Interviewer: The target is a NifU family protein from Eubacteriales: MELKDYLTDVAAPKIRGDGGWLDVLAVDGDAVKVQLQGECSKCSIAKDCMDWVCAEVRRDLRREIRIEFVRRKPFFWDTV

The starting binder is an antibody Fv, numbered sequentially along each chain: VH: EVQLQQSGTVLARPGTSVKMSCKASGYTFTNYYLHWVKQRPGQGLEWIGSIFPPNGKTNYKQKFKGKAKLTAVTSASTAYMEVNSLTNEDSAVYYCTRLTRFHPEHYWGQGTLVTVSA VL: DIQMTQTTSSLSASLGDRVTIGCRASQDISSFLNWYQQKPDGAVRLLIYYASRLASGVPSRFSGSGSGTHFSLTISNLEQEDIGTYFCHQFDRSPWTFGSGTKLEIK

The predicted pose of the binder on its target:
């Protein structure tokens, strides 16, 4: 399974079920850039979430990847 | 506040089926997996599987495939689990729970007791 | 499947004590481990998530540590309300699995 497809079809749905959103912005070899929203985008959680994603990829694809993430801070959700 | 309200105690006969419910409130039902957990008397917790309500996608522990069926009705914010071909091994308390990997808030229903006897 | 082992099935302690409950994973699960408390009435709540982070509303006398395969839950200054059974839970990979539980009793 290709890395982008794994992130989109396996990892992101698991994150979505935890109240988070992970969108793949770019994949260049083992370097990955993603956008996070919701629970996975919170300061105290984002790194832990990305470490889990890296562990999933290491286990299932036998690859070490580096994830750079950007947070999309929902305009509305900061106050809720 | 988040609540998971489960249906009441069931006394069932071997070979029949039971369908129990879990009504969610206090959060957006379609944003989270709901998980089901079994606990036999005097024993530990056993994960059965999960459902993602907006698309109905399920994941099951292998031993429960074909034994348990998870469904959800999003308009009623209610998840269901049906356990078929009941035996004494199915006598347990069944919990629905909103578990997440990294969120500090997990919520458990009060449990549904199922007793299977002749 | 990842087996979660809690070798101590029951533990008796006095009010004010410091107790430590261990949990071992059959494979490296990094820090993807939770601790739950089940009260005698059956109610379950999250105590620790991501091996060491305190869940919402949980007293600071609870703490968790460990990574990889060895984990522990520590309860400082034991109180009457801490009676119950404690379960570790791995969420590293499916199927999610729990330890067999450690029942905590007050002398």
């Amino acid at each position: 399974m290709e890395l982008k497809d794994y992130l989109t079809d396996v990892a992101a749905p698991k994150i979505r079920g935890d109240g988070g959103w992970l969108d793949v912005l770019a994949v260049d070899g083992d370097a990955v850039k993603v956008q996070l929203q919701g629970e996975c985008s919170k300061c105290s959680i984002a790194k832990d979430c990305m470490d889990w994603v890296c562990a999933e990829v290491r286990r299932d694809l036998r690859r070490e990847i580096r994830i750079e993430f950007v947070r999309r801070k929902p305009f509305f959700w900061d106050t809720v | 506040e988040v609540q998971l309200q489960q249906s009441g105690t069931v006394l069932a006969r071997p070979g029949t089926s039971v369908k129990m419910s879990c009504k969610a409130s206090g959060y957006t039902f379609t944003n989270y997996y709901l998980h089901w957990v079994k606990q036999r008397p005097g024993q530990g917790l056993e994960w059965i599987g999960s459902i993602f309500p907006p698309n109905g996608k399920t994941n099951y522990k292998q031993k429960f495939k074909g034994k348990a069926k998870l469904t959800a009705v999003t308009s009623a914010s209610t998840a269901y689990m049906e356990v078929n071909s009941l035996t004494n091994e199915d006598s347990a308390v069944y919990y629905c729970t909103r578990l997440t990997r990294f969120h500090p808030e997990h919520y458990w229903g009060q449990g549904t007791l199922v007793t299977v006897s002749a | 499947d990842i087996q979660m082992t809690q070798t101590t099935s029951s533990l008796s302690a006095s009010l004010g004590d410091r107790v430590t409950i261990g949990c071992r994973a059959s494979q490296d699960i990094s820090s993807f481990l939770n601790w739950y408390q089940q009260k005698p009435d059956g109610a379950v709540r999250l105590l620790i998530y991501y091996a060491s982070r305190l869940a919402s509303g949980v007293p600071s006398r609870f703490s968790g540590s460990g990574s990889g395969t060895h984990f522990s839950l520590t309860i400082s200054n034991l109180e009457q309300e801490d009676i119950g059974t404690y379960f570790c839970h791995q969420f590293d990979r499916s199927p999610w699995t729990f330890g067999s539980g450690t029942k905590l009793e007050i002398k």

Where do they meet?

Designer: On a mostly helical surface, including target Lys14 to Gly19, Glu39, and a stretch from Ser44 to Arg59 that mixes charged and hydrophobic residues. All structures and outcomes here are computed, not measured. Each candidate is compared with the template, the best design so far.

Interviewer: After heavy-chain Tyr32→Val, how well does the antibody bind?

Designer: Less well, as predicted by the model. In CDR-H1, the tyrosine lies against target Asp18 and Gly19 and hydrogen-bonds to Glu39. Valine is short and has no hydroxyl, and no convincing placement emerges for this candidate.

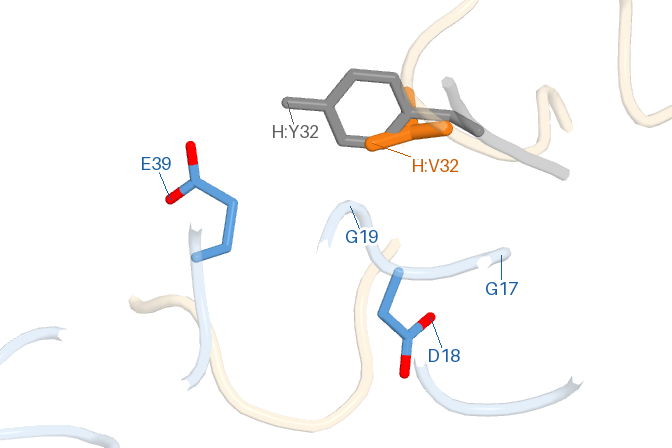
Heavy-chain Tyr32→Val near target Asp18, Gly19 and Glu39, with the old side chain gray, the new one orange and target residues blue. In every panel, a dashed line is a polar contact in that particular model; the description keeps to bonds found in a majority of the models.

Interviewer: Do heavy-chain Phe102→Tyr and light-chain Phe32→Tyr undermine the template?

Designer: No, they are predicted to keep pace, so the template stays. In CDR-H3, Phe102 sits among target Ile45, Asp48, Cys49 and Trp52, and tyrosine adds a hydrogen bond to Ile15's backbone. The CDR-L1 tyrosine stays against target Trp52 and bonds to Glu56. The new bonds may only repay the cost of taking hydroxyls out of water.

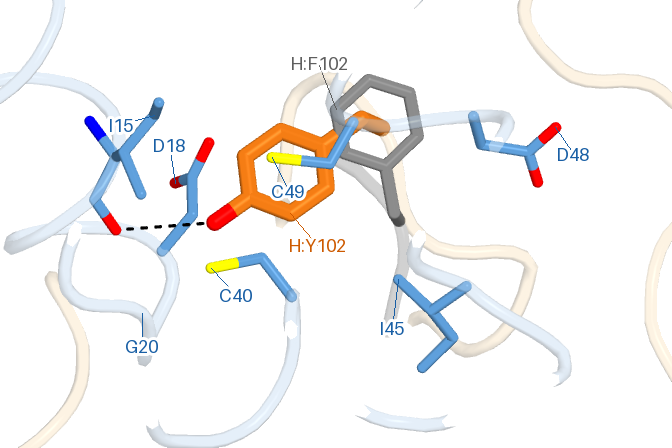
Heavy-chain Phe102→Tyr among target Ile15, Ile45 and Cys49.

Interviewer: Is binding better with heavy-chain Arg101→Ser and light-chain Arg53→Lys?

Designer: No, it is predicted to be worse. Arg101 in CDR-H3 forms a salt bridge with target Asp18, as Arg53 in CDR-L2 does with Asp48. Serine drops the charge while lysine keeps it, but the resulting complex is too uncertain to assign blame.

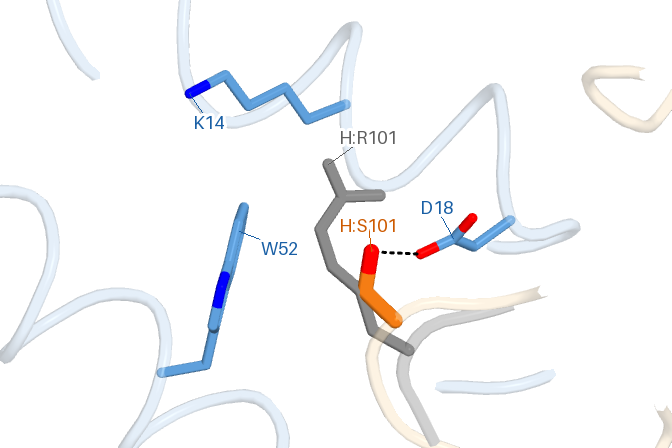
Heavy-chain Arg101→Ser beside target Lys14, Asp18 and Trp52.

Interviewer: Is heavy-chain Tyr33→Thr with light-chain Ser31→Ile an improvement or a regression?

Designer: A predicted improvement, and it becomes the template. Position 33 gives up contact with target Lys14 but keeps its backbone hydrogen bond to Gly17. Neither residue at light-chain 31 touches the target consistently, so the contacts leave the gain unexplained.

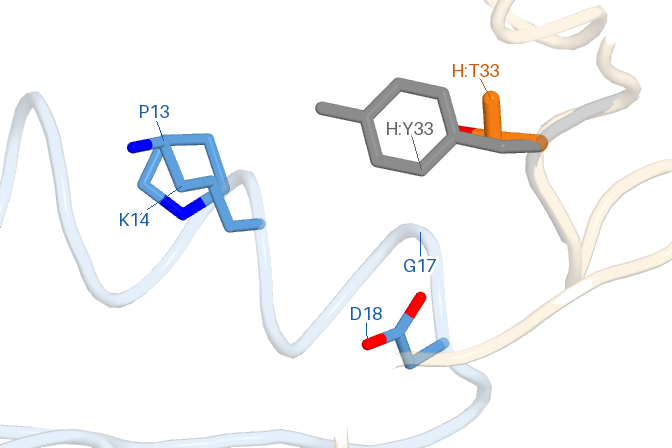
Heavy-chain Tyr33→Thr near target Lys14 and Gly17.

Interviewer: How does the antibody fare after heavy-chain Tyr32→Ser?

Designer: It is predicted to bind less well. Serine only grazes target Gly17, losing the ring's contacts and the bond to Glu39. Its hydroxyl apparently lacks the reach, and new hydrogen bonds elsewhere do not compensate.

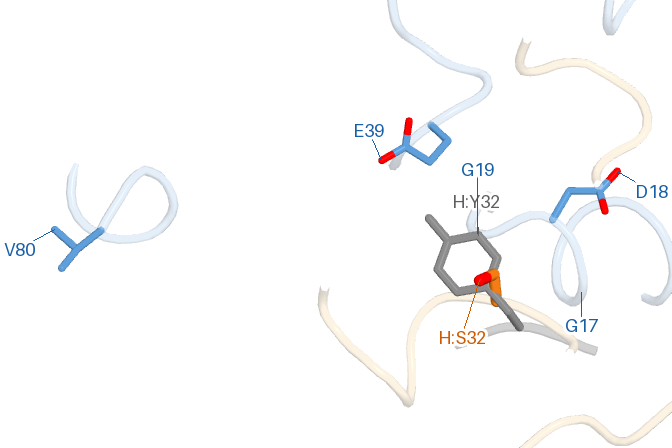
Heavy-chain Tyr32→Ser near target Gly17, Asp18 and Glu39.

Interviewer: Do heavy-chain Phe52→Gln and Phe102→Trp undermine the template?

Designer: Yes, severely, in the prediction, and no reliable arrangement emerges. Phe52 in CDR-H2 normally covers target Arg16 and Gly17. Glutamine removes that flat surface, while tryptophan may crowd the pocket around target Ile45 and Cys49. Either could be responsible.

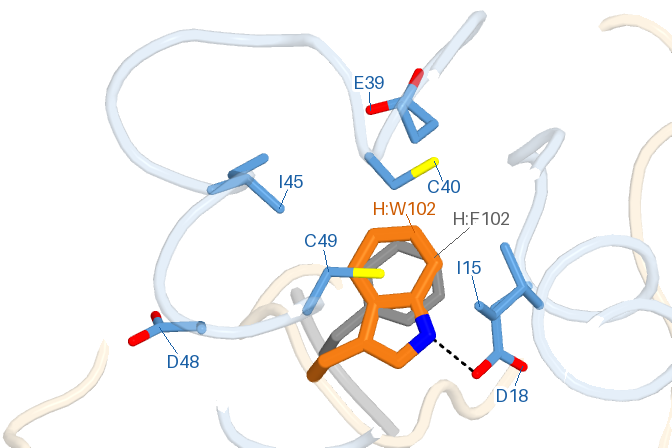
Heavy-chain Phe102→Trp among target Ile15, Ile45 and Cys49.

Interviewer: Does it bind better with heavy-chain Tyr32→His and Phe102→Leu?

Designer: No, the prediction is worse. Histidine merely brushes tyrosine's partners and loses the bond to target Glu39. Leucine still contacts target Ile15 and Cys49 but lets go of Ile45. The earlier losses at position 32 make histidine a plausible cause.

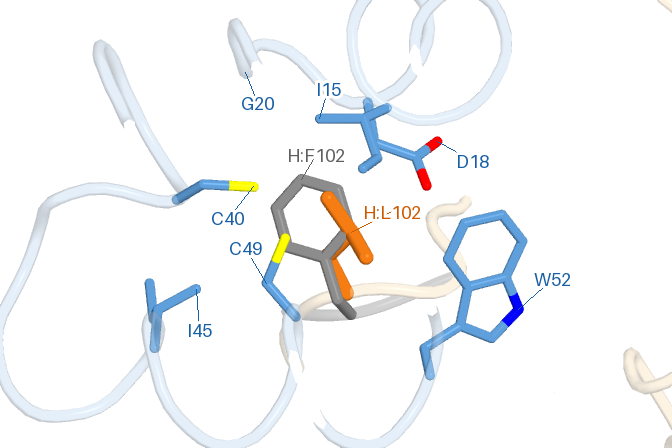
Heavy-chain Phe102→Leu near target Ile15, Cys49 and Trp52.

Interviewer: Are heavy-chain Thr33→Asp and Leu99→Met a step forward or back?

Designer: Forward, as modelled, and both enter the template. Aspartate keeps the backbone bond to target Gly17, despite nearing the like-charged Asp18, which position 99 hardly reaches before or after. Heavy-chain Arg101 gains a hydrogen bond to target Lys14's backbone, and His103 gains one to Glu39, so the benefit may be indirect.

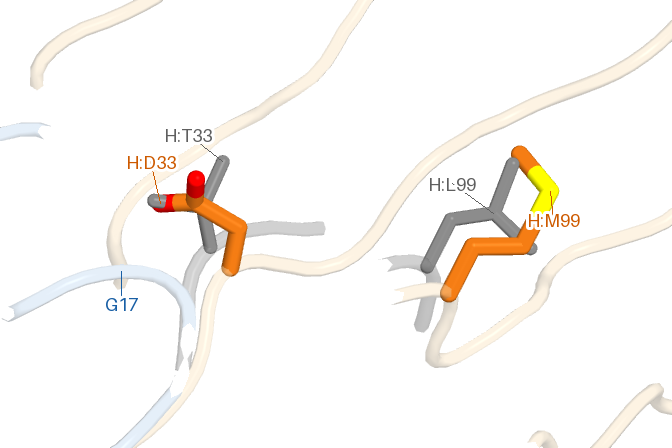
Heavy-chain Thr33→Asp and Leu99→Met, with target Gly17.

Interviewer: How well does it bind after heavy-chain Arg101→Lys and light-chain Asp92→Leu?

Designer: It is expected to do less well. Lysine reproduces arginine's contacts, including the salt bridge to target Asp18. In CDR-L3, leucine keeps a backbone bond to target Arg59 but forfeits the salt bridge. That is the visible loss, though lysine may also be an imperfect substitute.

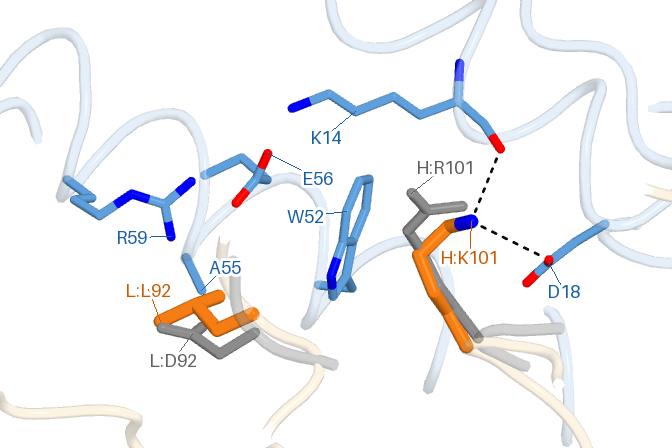
Heavy-chain Arg101→Lys and light-chain Asp92→Leu, with target Asp18, Trp52 and Arg59.

Interviewer: Do heavy-chain Arg101→Asn and His103→Ser undermine the template?

Designer: Yes, according to the prediction. Asparagine hydrogen-bonds to target Asp18 but lacks the charge and no longer reaches Lys14 or Trp52. Serine loses histidine's bond to target Glu39. Both shorter side chains seem to loosen CDR-H3's hold.

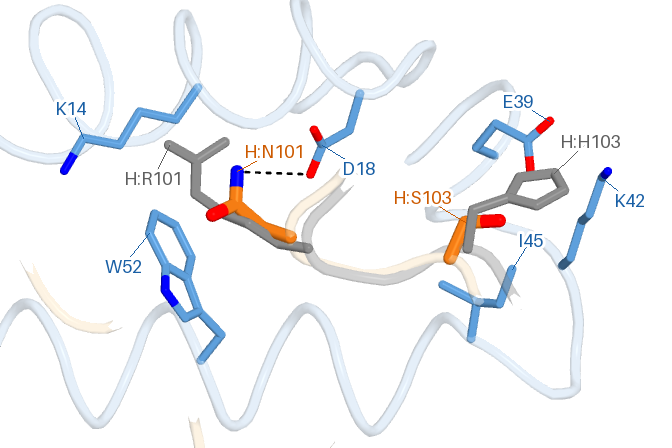
Heavy-chain Arg101→Asn and His103→Ser near target Asp18 and Glu39.

Interviewer: Is binding better with heavy-chain Arg101→Trp and Pro104→Trp?

Designer: No, it is expected to be worse. Trp101 still lies against target Lys14, Asp18 and Trp52, but without the salt bridge or the bond to Lys14, suggesting that bulk cannot replace arginine's polar tip. Position 104 only skims target Ile45 either way, though losing proline could also alter the loop.

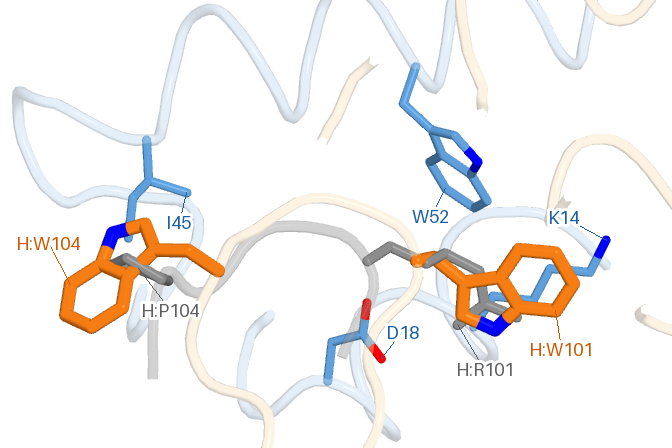
Heavy-chain Arg101→Trp and Pro104→Trp, with target Asp18, Ile45 and Trp52.

Interviewer: Is heavy-chain Phe102→Ile with light-chain Phe32→Met an improvement or a regression?

Designer: Neither; it is predicted to be on par, and the template stays. Isoleucine retains target Ile15, Cys49 and Trp52, and methionine also rests against Trp52. Hydrophobic contact seems to matter more here than a ring.

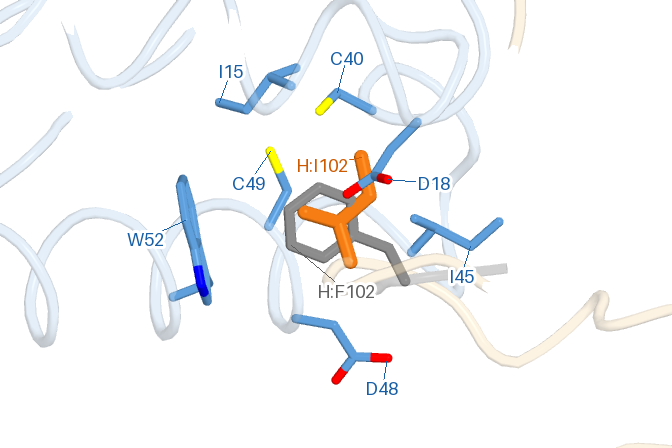
Heavy-chain Phe102→Ile among target Ile15, Cys49 and Trp52.

Interviewer: How well does it bind after heavy-chain His103→Tyr and light-chain Asp92→Tyr?

Designer: About as well, as modelled, so neither is kept. Tyr103 trades the hydrogen bond to target Glu39 for contact with Ile45. Tyr92 lies along target Arg59 and removes a like charge near Glu56. Ring contact may make up for the lost salt bridge, whereas leucine there offered no such packing.

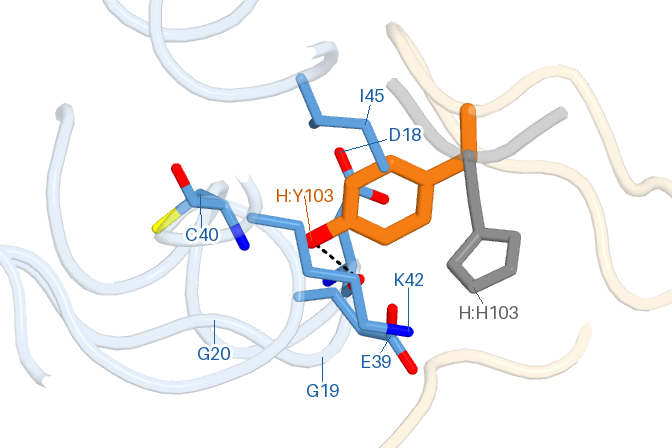
Heavy-chain His103→Tyr near target Glu39 and Ile45.

Interviewer: Do heavy-chain Tyr32→Lys and Phe102→Tyr undermine the template?

Designer: Yes, the model says so, even though lysine forms a salt bridge with target Glu39. Tyr102 again bonds to target Ile15's backbone, though it leaves Trp52. Since it was tolerated in an earlier pair, I suspect a flexible lysine is a poor substitute for the ring at 32.

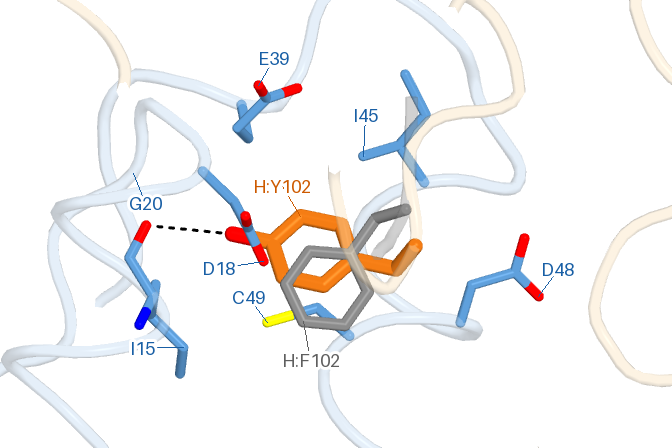
Heavy-chain Phe102→Tyr near target Ile15, Ile45 and Asp48.

Interviewer: Does it bind better with heavy-chain Asn31→Tyr and Phe52→Ala?

Designer: No, the prediction is worse. Tyr31 keeps the backbone bond to target Gly19 and adds contact with Trp21, but alanine leaves Arg16 and Gly17 without Phe52's cover. That loss may outweigh the addition.

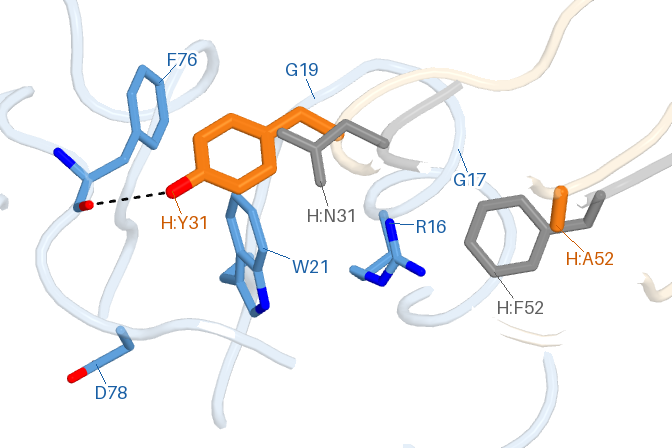
Heavy-chain Asn31→Tyr and Phe52→Ala, with target Arg16, Gly17 and Trp21.

Interviewer: Is heavy-chain Asp33→Leu with light-chain Tyr49→Ile an improvement or a regression?

Designer: A predicted regression. Leucine preserves the contacts with target Gly17, and framework position 49 loses only a faint touch on Asp48. Heavy-chain Arg101 and light-chain Tyr50 lose hydrogen bonds to the target backbone, so the cause may be indirect.

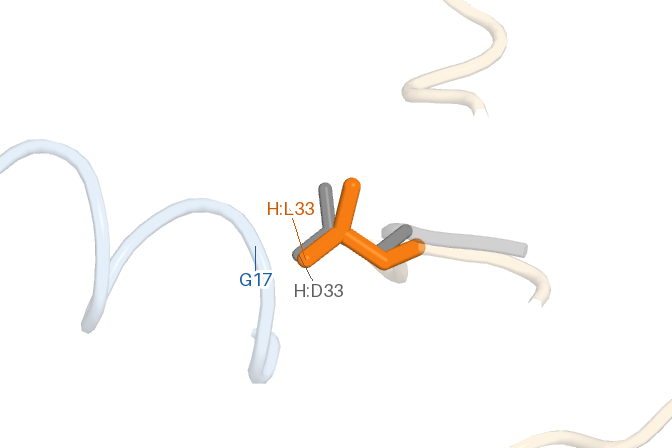
Heavy-chain Asp33→Leu beside target Gly17.

Interviewer: After light-chain Tyr50→Val, how well does it bind?

Designer: It is predicted to do far better, making this the template. In CDR-L2, valine gives up tyrosine's hydrogen bond to target Asp48's backbone but stays against that residue. Light-chain Arg53 now meets target Ile45, and Asp92 gains a backbone bond to Trp52, while some other contacts fall away. The smaller side chain may let the light chain settle more comfortably.

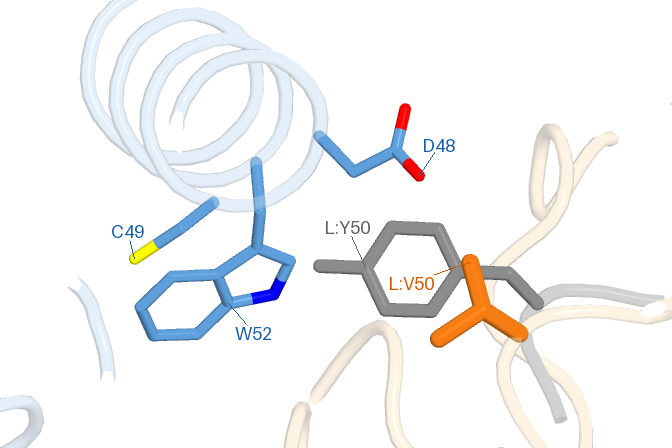
Light-chain Tyr50→Val near target Asp48, Cys49 and Trp52.

Interviewer: Do heavy-chain Asp33→Thr and light-chain Arg53→Val undermine the template?

Designer: Yes, binding is predicted to weaken. Threonine keeps the contacts with target Gly17. Valine loses arginine's salt bridge to target Asp48, its bond to Ser44's backbone and its contact with Ile45, making it the likelier cause.

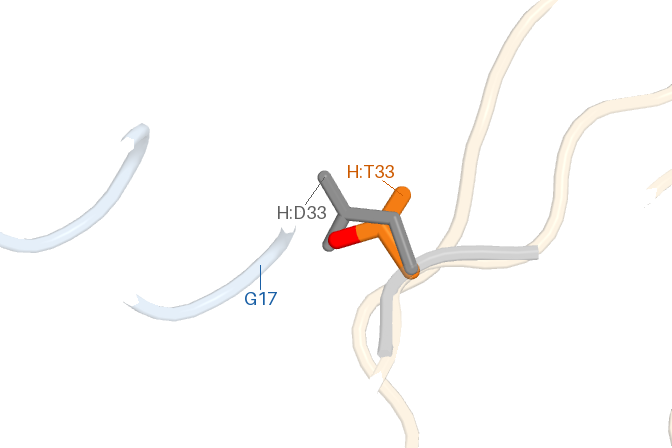
Heavy-chain Asp33→Thr beside target Gly17.

Interviewer: Which design comes out best?

Designer: The one carrying heavy-chain Tyr33→Asp and Leu99→Met with light-chain Ser31→Ile and Tyr50→Val. It is predicted to bind far better than the start, with a confidently modelled interface: VH: EVQLQQSGTVLARPGTSVKMSCKASGYTFTNYDLHWVKQRPGQGLEWIGSIFPPNGKTNYKQKFKGKAKLTAVTSASTAYMEVNSLTNEDSAVYYCTRMTRFHPEHYWGQGTLVTVSA VL: DIQMTQTTSSLSASLGDRVTIGCRASQDISIFLNWYQQKPDGAVRLLIYVASRLASGVPSRFSGSGSGTHFSLTISNLEQEDIGTYFCHQFDRSPWTFGSGTKLEIK

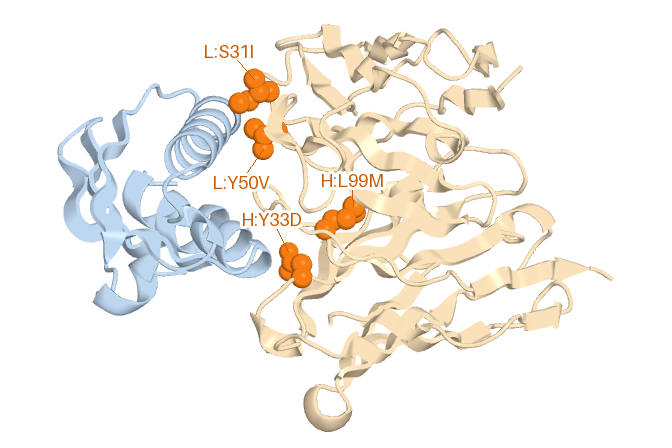
The final complex, with the target pale blue, the binder pale orange and side chains that differ from the start as orange spheres.

Interviewer: What does this target want from a binder?

Designer: On the heavy chain, the predictions favor Tyr32 reaching target Glu39, Phe52 covering Arg16 and Gly17, and Arg101 pairing with Asp18. Position 33 holds target Gly17 through its backbone, with aspartate in the best design. Position 102 suits a hydrophobic side chain such as phenylalanine or isoleucine against target Cys49 and Trp52, and 103 suits histidine or tyrosine beside Glu39.

On the light chain, they favor compact valine at 50 and arginine at 53 by target Asp48, a hydrophobic residue at 32 against Trp52, and aspartate or tyrosine at 92 facing Arg59.

They disfavor replacing heavy-chain Tyr32, Phe52 or Arg101, or removing light-chain Arg53, although much of that evidence comes from paired mutations. An extra hydrogen bond or salt bridge does not by itself ensure a better predicted fit.